# Shaping a minibinder against a Succinivibrio helix-turn-helix protein

This site on a helix-turn-helix domain-containing protein from Succinivibrio poses a problem of mixed chemistry. Arginines, lysines and acidic residues lie among small nonpolar patches of alanine, valine, proline and tyrosine. A binder has to cover those patches while compensating the polar groups for the water it displaces.

Target sequence: MYECSKLADNSKSVCPIARTVELIGGKYKAVILWHLKNETLRYSQLHRKISCATDKMLAQQLRELENDGLITRKVYPVVPPKTEYSLTQEGNLIIPVLEAMREFEEKFSGNKK

Starting minibinder, 63 residues: SKFDNWSREALENYLDYLDDQMYPILTGEPPPGRPEPYSEAEQAQIYRERRQIRERLAELERQ

Backbone model:
Amino acid sequence: MYECSKLADNSKSVCPIARTVELIGGKYKAVILWHLKNETLRYSQLHRKISCATDKMLAQQLRELENDGLITRKVYPVVPPKTEYSLTQEGNLIIPVLEAMREFEEKFSGNKK
Amino acid sequence: SKFDNWSREALENYLDYLDDQMYPILTGEPPPGRPEPYSEAEQAQIYRERRQIRERLAELERQ
């Protein structure tokens, strides 16, 4: 049982649910992780899949995901060099959670989908 | 401009490459293949070329 409200004021980060929300709660972070499921994509390819995001927001959220250890950036040794993003081993752990979120949304919105 | 004689495919491929440079530009990290970040002049050139290619692609779409 998770008791997020009973901890000291600076300890809300000890709640696993709260920590998970903080980890993926950026505007596009969950969507980025979802598009990297079983894929390796360049920045331009990600932006086309999330076309409503500005370059500034997308770059910022990719950097945050990398800093948090959920994605990795790999330099591909071709000419010209290219950079690709993929899920880390830790990042892959979130995929079943994202699948559950999709299933929840489908049930919550009813059978119209 | 230098893009006037480029095929649509070449324009699209180079635009993808320039779009990929937005990450190092906006984060301040060095681009792949070198140790220093883009200078202000290099950033300006990347923005300029992105604009020129998009304008040329839009012209081709109207034909």
């Amino acid at each position: 049982m998770y008791e997020c409200s009973k901890l000291a004021d600076n300890s809300k980060s000890v709640c696993p649910i709260a920590r998970t929300v903080e980890l993926i709660g950026g505007k596009y972070k969950a969507v980025i992780l979802w598009h990297l499921k079983n894929e390796t994509l360049r920045y331009s390819q990600l932006h086309r899949k999330i076309s409503c995001a500005t370059d500034k927001m997308l770059a910022q959220q990719l950097r945050e995901l990398e800093n948090d250890g959920l994605i990795t950036r790999k330099v591909y040794p071709v000419v010209p060099p290219k950079t690709e993003y993929s899920l880390t081993q830790e990042g892959n752990l979130i995929i079943p959670v994202l699948e559950a979120m999709r299933e929840f949304e489908e049930k919550f919105s009813g059978n119209k989908k | 401009s230098k893009f006037d004689n480029w095929s649509r495919e070449a324009l699209e491929n180079y635009l993808d490459y320039l779009d990929d440079q937005m990450y190092p530009i906006l984060t301040g990290e060095p681009p792949p293949g070198r140790p220093e970040p883009y200078s202000e002049a290099e950033q300006a050139q990347i923005y300029r070329e992105r604009r020129q290619i998009r304008e040329r692609l839009a012209e081709l779409e109207r034909q």

Every structure here, and every gain, loss or tie, is computed rather than measured. Each step edits the binder, starting from the best design so far, and is judged against that design.

## Step 1: Leu26 to Lys and Pro32 to Phe

With Leu26 changed to Lys and Pro32 to Phe, the binder's predicted hold is about the same. Lys26, in helix 1, keeps leucine's packing against target Asp55 and Ala59 and adds Lys56. In the loop, Phe32 covers target Val75 and Pro81 as proline did. Binder Tyr17 and Thr27 gain packing, but Asp20 loses its hydrogen bonds to target Ser44, so the changes may cancel. Neither edit is kept.

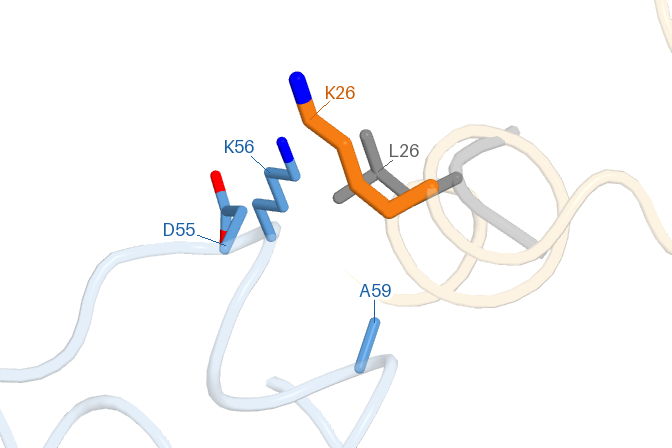
Leu26 to Lys, with the old side chain gray, the new one orange, and target Asp55, Lys56 and Ala59 blue. Each close-up shows one of several predicted models, with close polar atoms joined by dashes; a bond that most other predictions lack is treated as absent in the text.

## Step 2: Ile53 to Val

Ile53 to Val is predicted to make the binder neither tighter nor looser. This helix 2 position has no lasting contact with the target in either form, which probably explains the indifference. Ile53 stays.

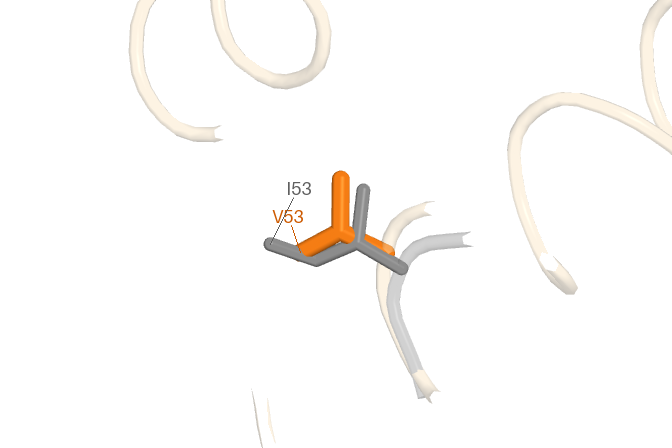
Ile53 to Val, with no target residue close enough to draw.

## Step 3: Tyr23 to Gln

For Tyr23 to Gln, computed affinity is lower. The tyrosine reaches from helix 1 to lie against target Ala59, Leu62, Arg63, Arg73 and Tyr85, and hydrogen-bonds to Glu66. The variant cannot be placed reliably, but glutamine presumably fails to supply both the ring's broad surface and the hydroxyl's reach. The edit is dropped.

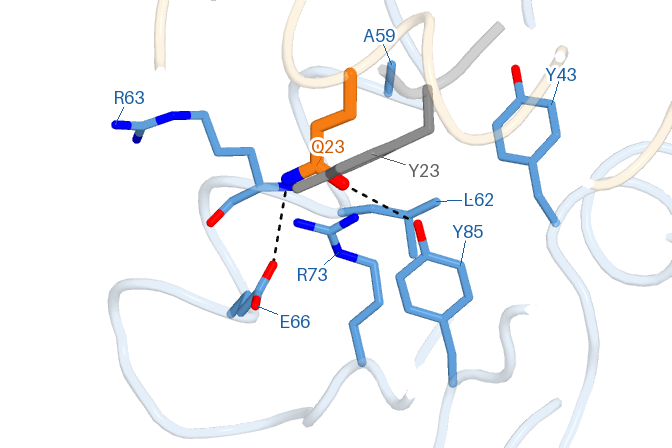
Tyr23 to Gln, with target Ala59, Leu62, Arg63 and Glu66.

## Step 4: Glu29 to Gln

In the Glu29 to Gln variant, the modelled hold on the target is stronger. The loop glutamate formed salt bridges with target Arg63 and Arg73. Glutamine gives up both but still rests against Arg63, while binder Thr27 gains packing on target Ala59. Perhaps those ion pairs did not repay the cost of stripping water from a carboxylate. Gln29 is carried forward.

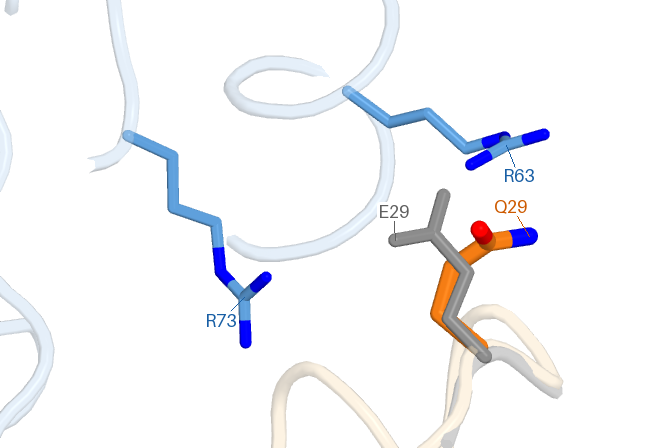
Glu29 to Gln, with target Arg63 and Arg73.

## Step 5: Met22 to Val

Met22 to Val is expected to make a far looser binder. Methionine extends from helix 1 to target Tyr43 and Asp55, and with valine no dependable binding mode emerges. Valine is shorter and branches close to the backbone, so it may both miss that surface and weaken the helix. Met22 stays.

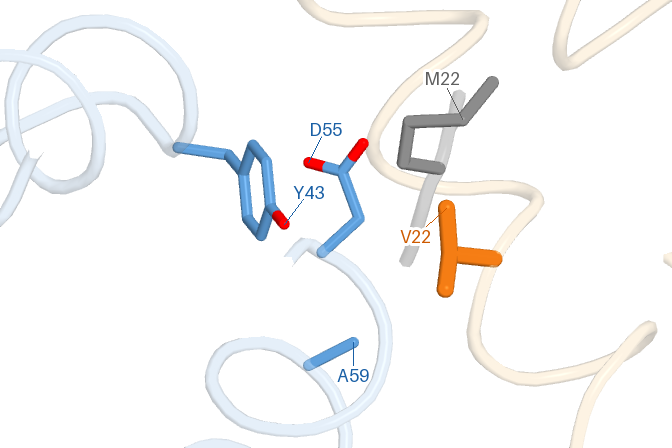
Met22 to Val, with target Tyr43, Asp55 and Ala59.

## Step 6: Tyr23 to Arg

The Tyr23 to Arg variant has far lower predicted affinity, and its position on the target is uncertain. Arginine could in principle pair with target Glu66, but it replaces a well-packed ring with a positive charge near target Arg63 and Arg73. Repulsion plausibly compounds the lost packing. The tyrosine is retained.

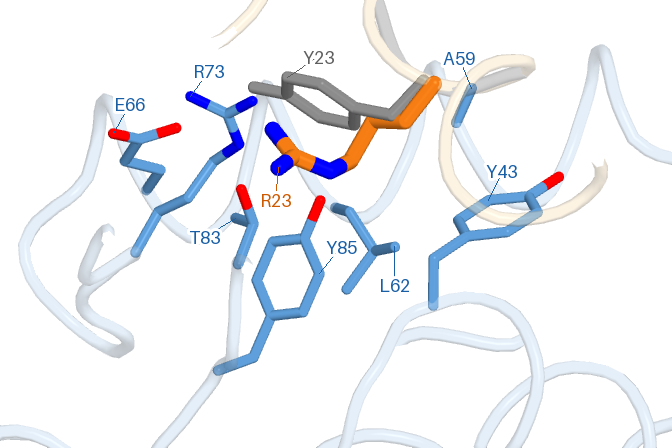
Tyr23 to Arg, laid onto the earlier design's pose, with target Glu66, Arg73 and Tyr85.

## Step 7: Tyr17 to His and Asp19 to Val

With Tyr17 changed to His and Asp19 to Val, the computed hold is far weaker. In helix 1, Tyr17 lay against target Pro80 and Asp19 against target Ser44; their replacements cannot be located with confidence. Histidine offers the proline a smaller ring, and valine offers the serine no polar group. Either edit could be responsible, and both are discarded.

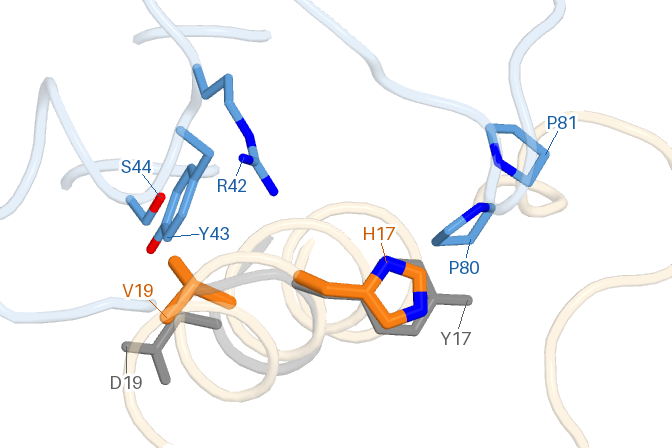
Tyr17 to His and Asp19 to Val, laid onto the earlier pose, with target Ser44, Pro80 and Pro81.

## Step 8: Tyr17 to Leu and Tyr23 to Ala

Together, Tyr17 to Leu and Tyr23 to Ala are predicted to loosen binding greatly, and no well-defined complex results. One edit removes the ring on target Pro80, and the other removes the ring and hydroxyl that span target Ala59 to Glu66. The earlier edits at position 23 make alanine a suspect, but its share cannot be isolated. Neither edit is kept.

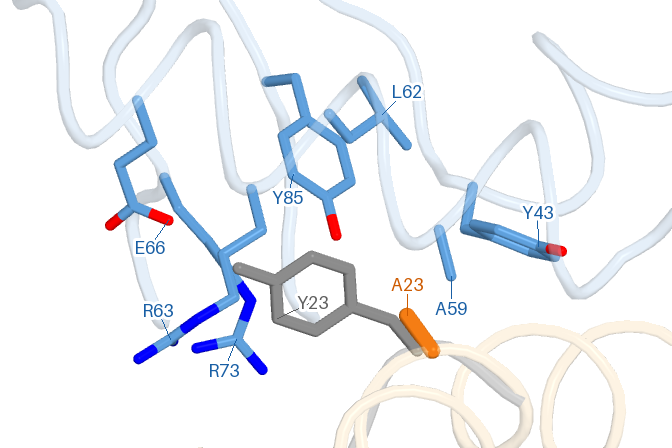
Tyr23 to Ala, laid onto the earlier pose, with target Ala59, Arg63, Glu66 and Tyr85.

## Step 9: Leu26 to Ser

For Leu26 to Ser, modelled affinity is similar. Leucine packed against target Asp55 and Ala59, whereas serine only grazes these and Lys56. Binder Arg50 also loses its salt bridge to target Asp55, and binder Asp16 its packing on target Ser44. That these losses go nearly unnoticed suggests leucine contributes little here. With nothing gained, Leu26 stays.

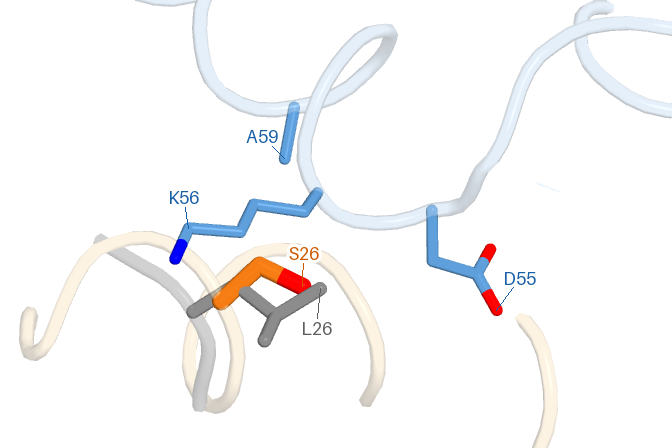
Leu26 to Ser, with target Asp55, Lys56 and Ala59.

## Step 10: Thr27 to Trp and Pro32 to Ile

With Thr27 changed to Trp and Pro32 to Ile, the predicted hold is much weaker. Thr27 fitted against target Ala59 and Arg63, and Pro32 against target Val75 and Pro81. The new arrangement is unresolved. An indole may crowd helix 1 off the target, isoleucine may reshape the loop, or both may happen. The pair is dropped.

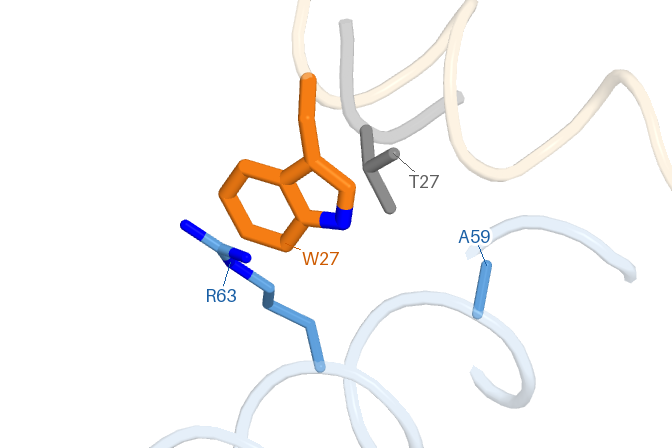
Thr27 to Trp, with target Ala59 and Arg63.

## Step 11: Tyr23 to Val

Tyr23 to Val is expected to give a looser binder. Valine touches target Tyr43 and Ala59 but no longer reaches Leu62, Arg63, Arg73 or Tyr85, and the hydrogen bond to target Glu66 is gone. A short nonpolar side chain appears to cover too little of this surface, so Tyr23 remains.

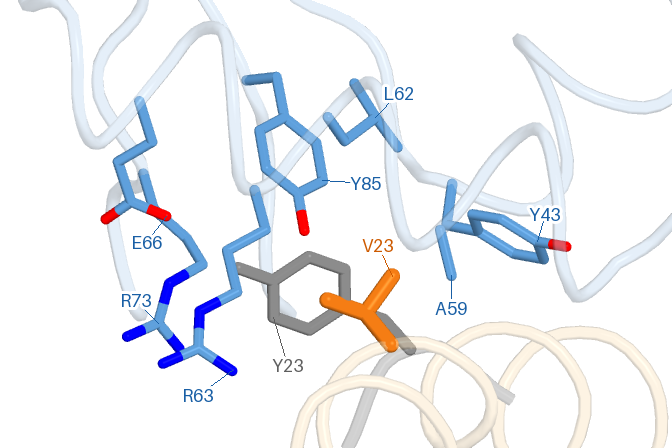
Tyr23 to Val, with target Tyr43, Ala59, Glu66 and Arg73.

## Step 12: Tyr23 to Trp

The Tyr23 to Trp variant has much lower computed affinity and no trustworthy placement. Tryptophan is aromatic, but it is wider and cannot present a donor where tyrosine's hydroxyl meets target Glu66. The site seems to select for tyrosine's particular shape and polar tip. The edit is discarded.

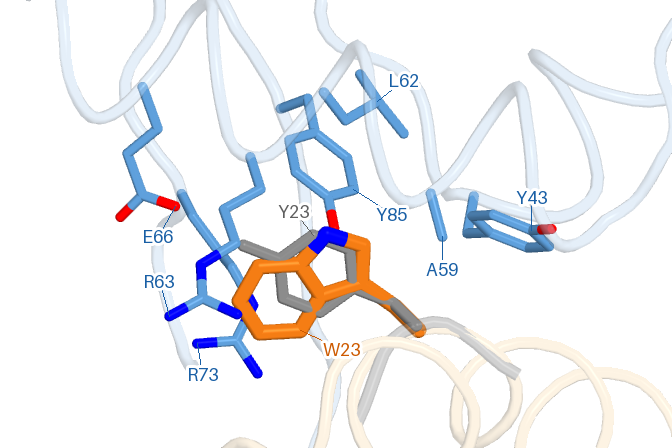
Tyr23 to Trp, with target Leu62, Arg63, Glu66 and Tyr85.

## Step 13: Asp19 to Pro

In the Asp19 to Pro variant, the modelled hold is far weaker, and the binding geometry becomes uncertain. Aspartate only leaned on target Ser44, so the likelier cause lies in the backbone. Proline lacks an amide hydrogen and could kink helix 1 about a turn before binder Met22 and Tyr23. Asp19 stays.

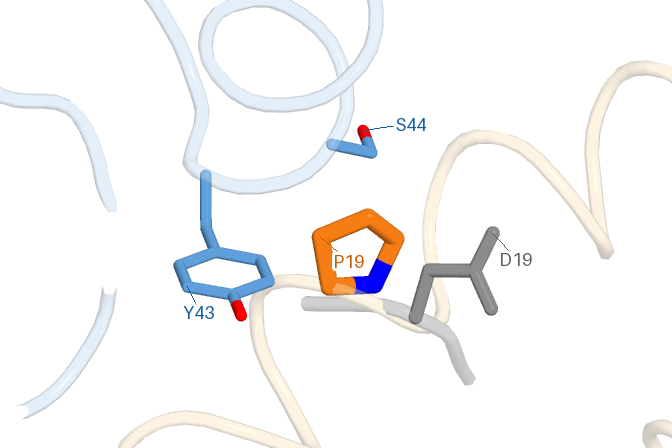
Asp19 to Pro, laid onto the earlier pose, with target Tyr43 and Ser44.

## Step 14: Pro32 to Val

Pro32 to Val is predicted to loosen binding. Proline sat against target Val75 and Pro81, while valine's contacts cannot be assigned. Phenylalanine was tolerated here alongside Lys26, so proline itself seems dispensable. Branching next to the backbone, which valine shares with the isoleucine of step 10, may suit this loop poorly. Pro32 is retained.

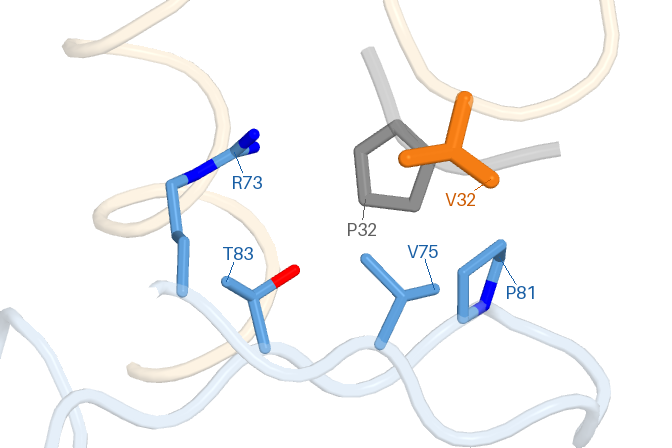
Pro32 to Val, with target Arg73, Val75, Pro81 and Thr83.

## Step 15: Tyr17 to Gln

For Tyr17 to Gln, expected affinity is far lower, and no convincing complex forms. This time the edit at position 17 comes alone, so the loss belongs to it. Aromatic faces pack well against proline rings, and flexible, polar glutamine probably cannot cover target Pro80 as tyrosine does. Tyr17 stays.

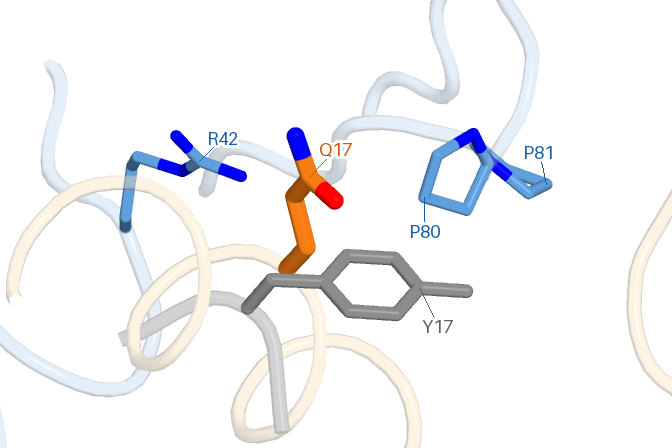
Tyr17 to Gln, with target Arg42, Pro80 and Pro81.

## Step 16: Pro24 to Tyr

In the Pro24 to Tyr variant, the predicted hold is stronger. Proline only brushed target Arg73, whereas tyrosine lies against it and hydrogen-bonds to both Arg73 and Thr83. Nearby, binder Asp20 trades its hydrogen bonds with target Ser44 for one to the backbone of target Thr83. Binder Asp16 now hydrogen-bonds to that serine, and Tyr17 adds packing on target Pro81.

The gain may come from these contacts, from relieving helix 1 of a proline, or from both. Tyr24 is carried forward with Gln29.

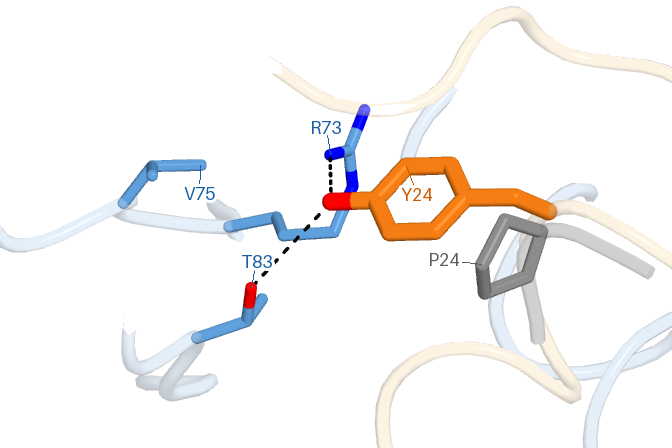
Pro24 to Tyr, with target Arg73, Val75 and Thr83.

## Step 17: Asp19 to Glu and Asp20 to Leu

Asp19 to Glu with Asp20 to Leu is computed to make a much looser binder, whose orientation is unclear. Asp19 touched target Ser44, while Asp20 paired with target Arg42 and hydrogen-bonded to the Thr83 backbone. Leucine can make neither polar interaction and is the likelier cause, though the longer Glu19 may contribute. Both edits are dropped.

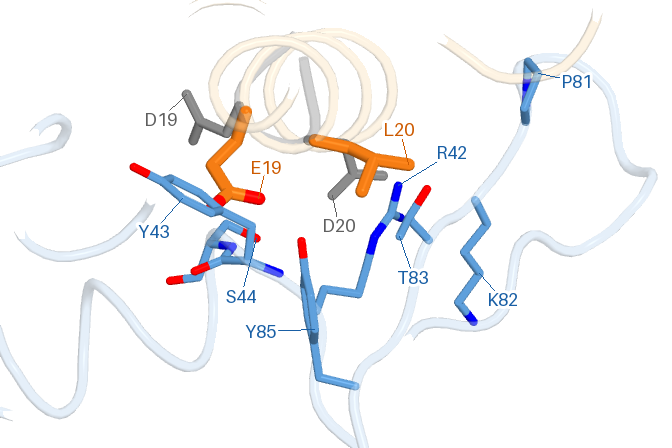
Asp19 to Glu and Asp20 to Leu, laid onto the earlier pose, with target Arg42, Ser44 and Thr83.

## Step 18: Glu9 to Ala and Leu26 to His

For Glu9 to Ala with Leu26 to His, predicted affinity is far higher. Position 9 makes no persistent target contact before or after. His26 keeps the packing on target Asp55, exchanges Ala59 for Lys56, and makes a backbone hydrogen bond to target Gln60. Binder Tyr23 gains a hydrogen bond to target Arg63 but leaves Leu62, and Tyr24 loses its bond to target Thr83.

Histidine may fit this polar patch better than leucine, lysine or serine, and alanine may stabilize helix 1. Neither edit is tested alone, so the credit cannot be divided. Both are kept.

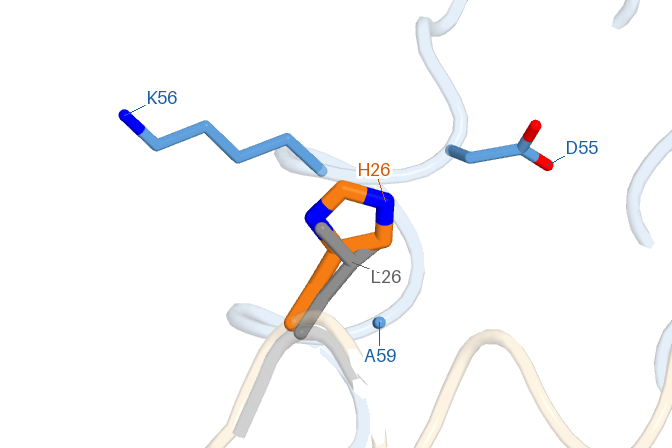
Leu26 to His, with target Asp55, Lys56 and Ala59.

## What this target wants from a binder

The best design overall combines Glu9 to Ala, Pro24 to Tyr, Leu26 to His and Glu29 to Gln. It has a confidently modelled interface and is predicted to bind far better than the start.

Final sequence: SKFDNWSRAALENYLDYLDDQMYYIHTGQPPPGRPEPYSEAEQAQIYRERRQIRERLAELERQ

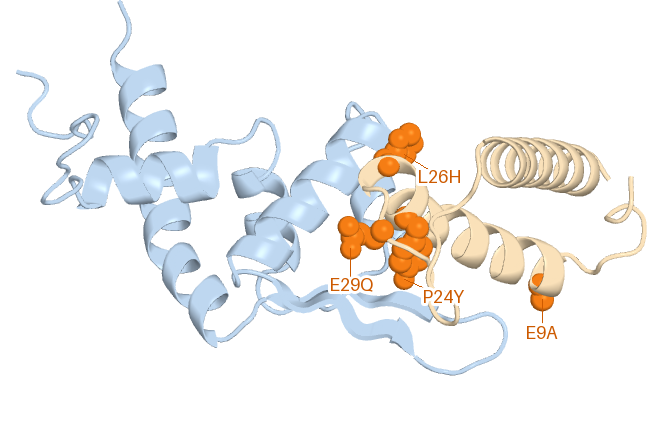
The final complex, with the target pale blue, the binder pale orange, and side chains that differ from the start as orange spheres.

The predictions favor an interface carried by helix 1. They call for Tyr17 against target Pro80 and Pro81, Tyr23 hydrogen-bonding to target Arg63 and Glu66, and Tyr24 along target Arg73. A long, flexible Met22 covers target Tyr43 and Asp55, and a carboxylate at binder position 20 meets target Arg42, though that position is only tested in a pair. Position 26 tolerates several side chains and does best as histidine, in company with Ala9. In the loop, neutral Gln29 is preferred to glutamate despite the target's nearby arginines.

The predictions argue against smaller, charged or bulkier replacements for Tyr23, glutamine at 17, valine at 22 or 32, and proline at 19. Tryptophan at 27 and leucine at 20 also look best avoided, on the weaker evidence of paired edits.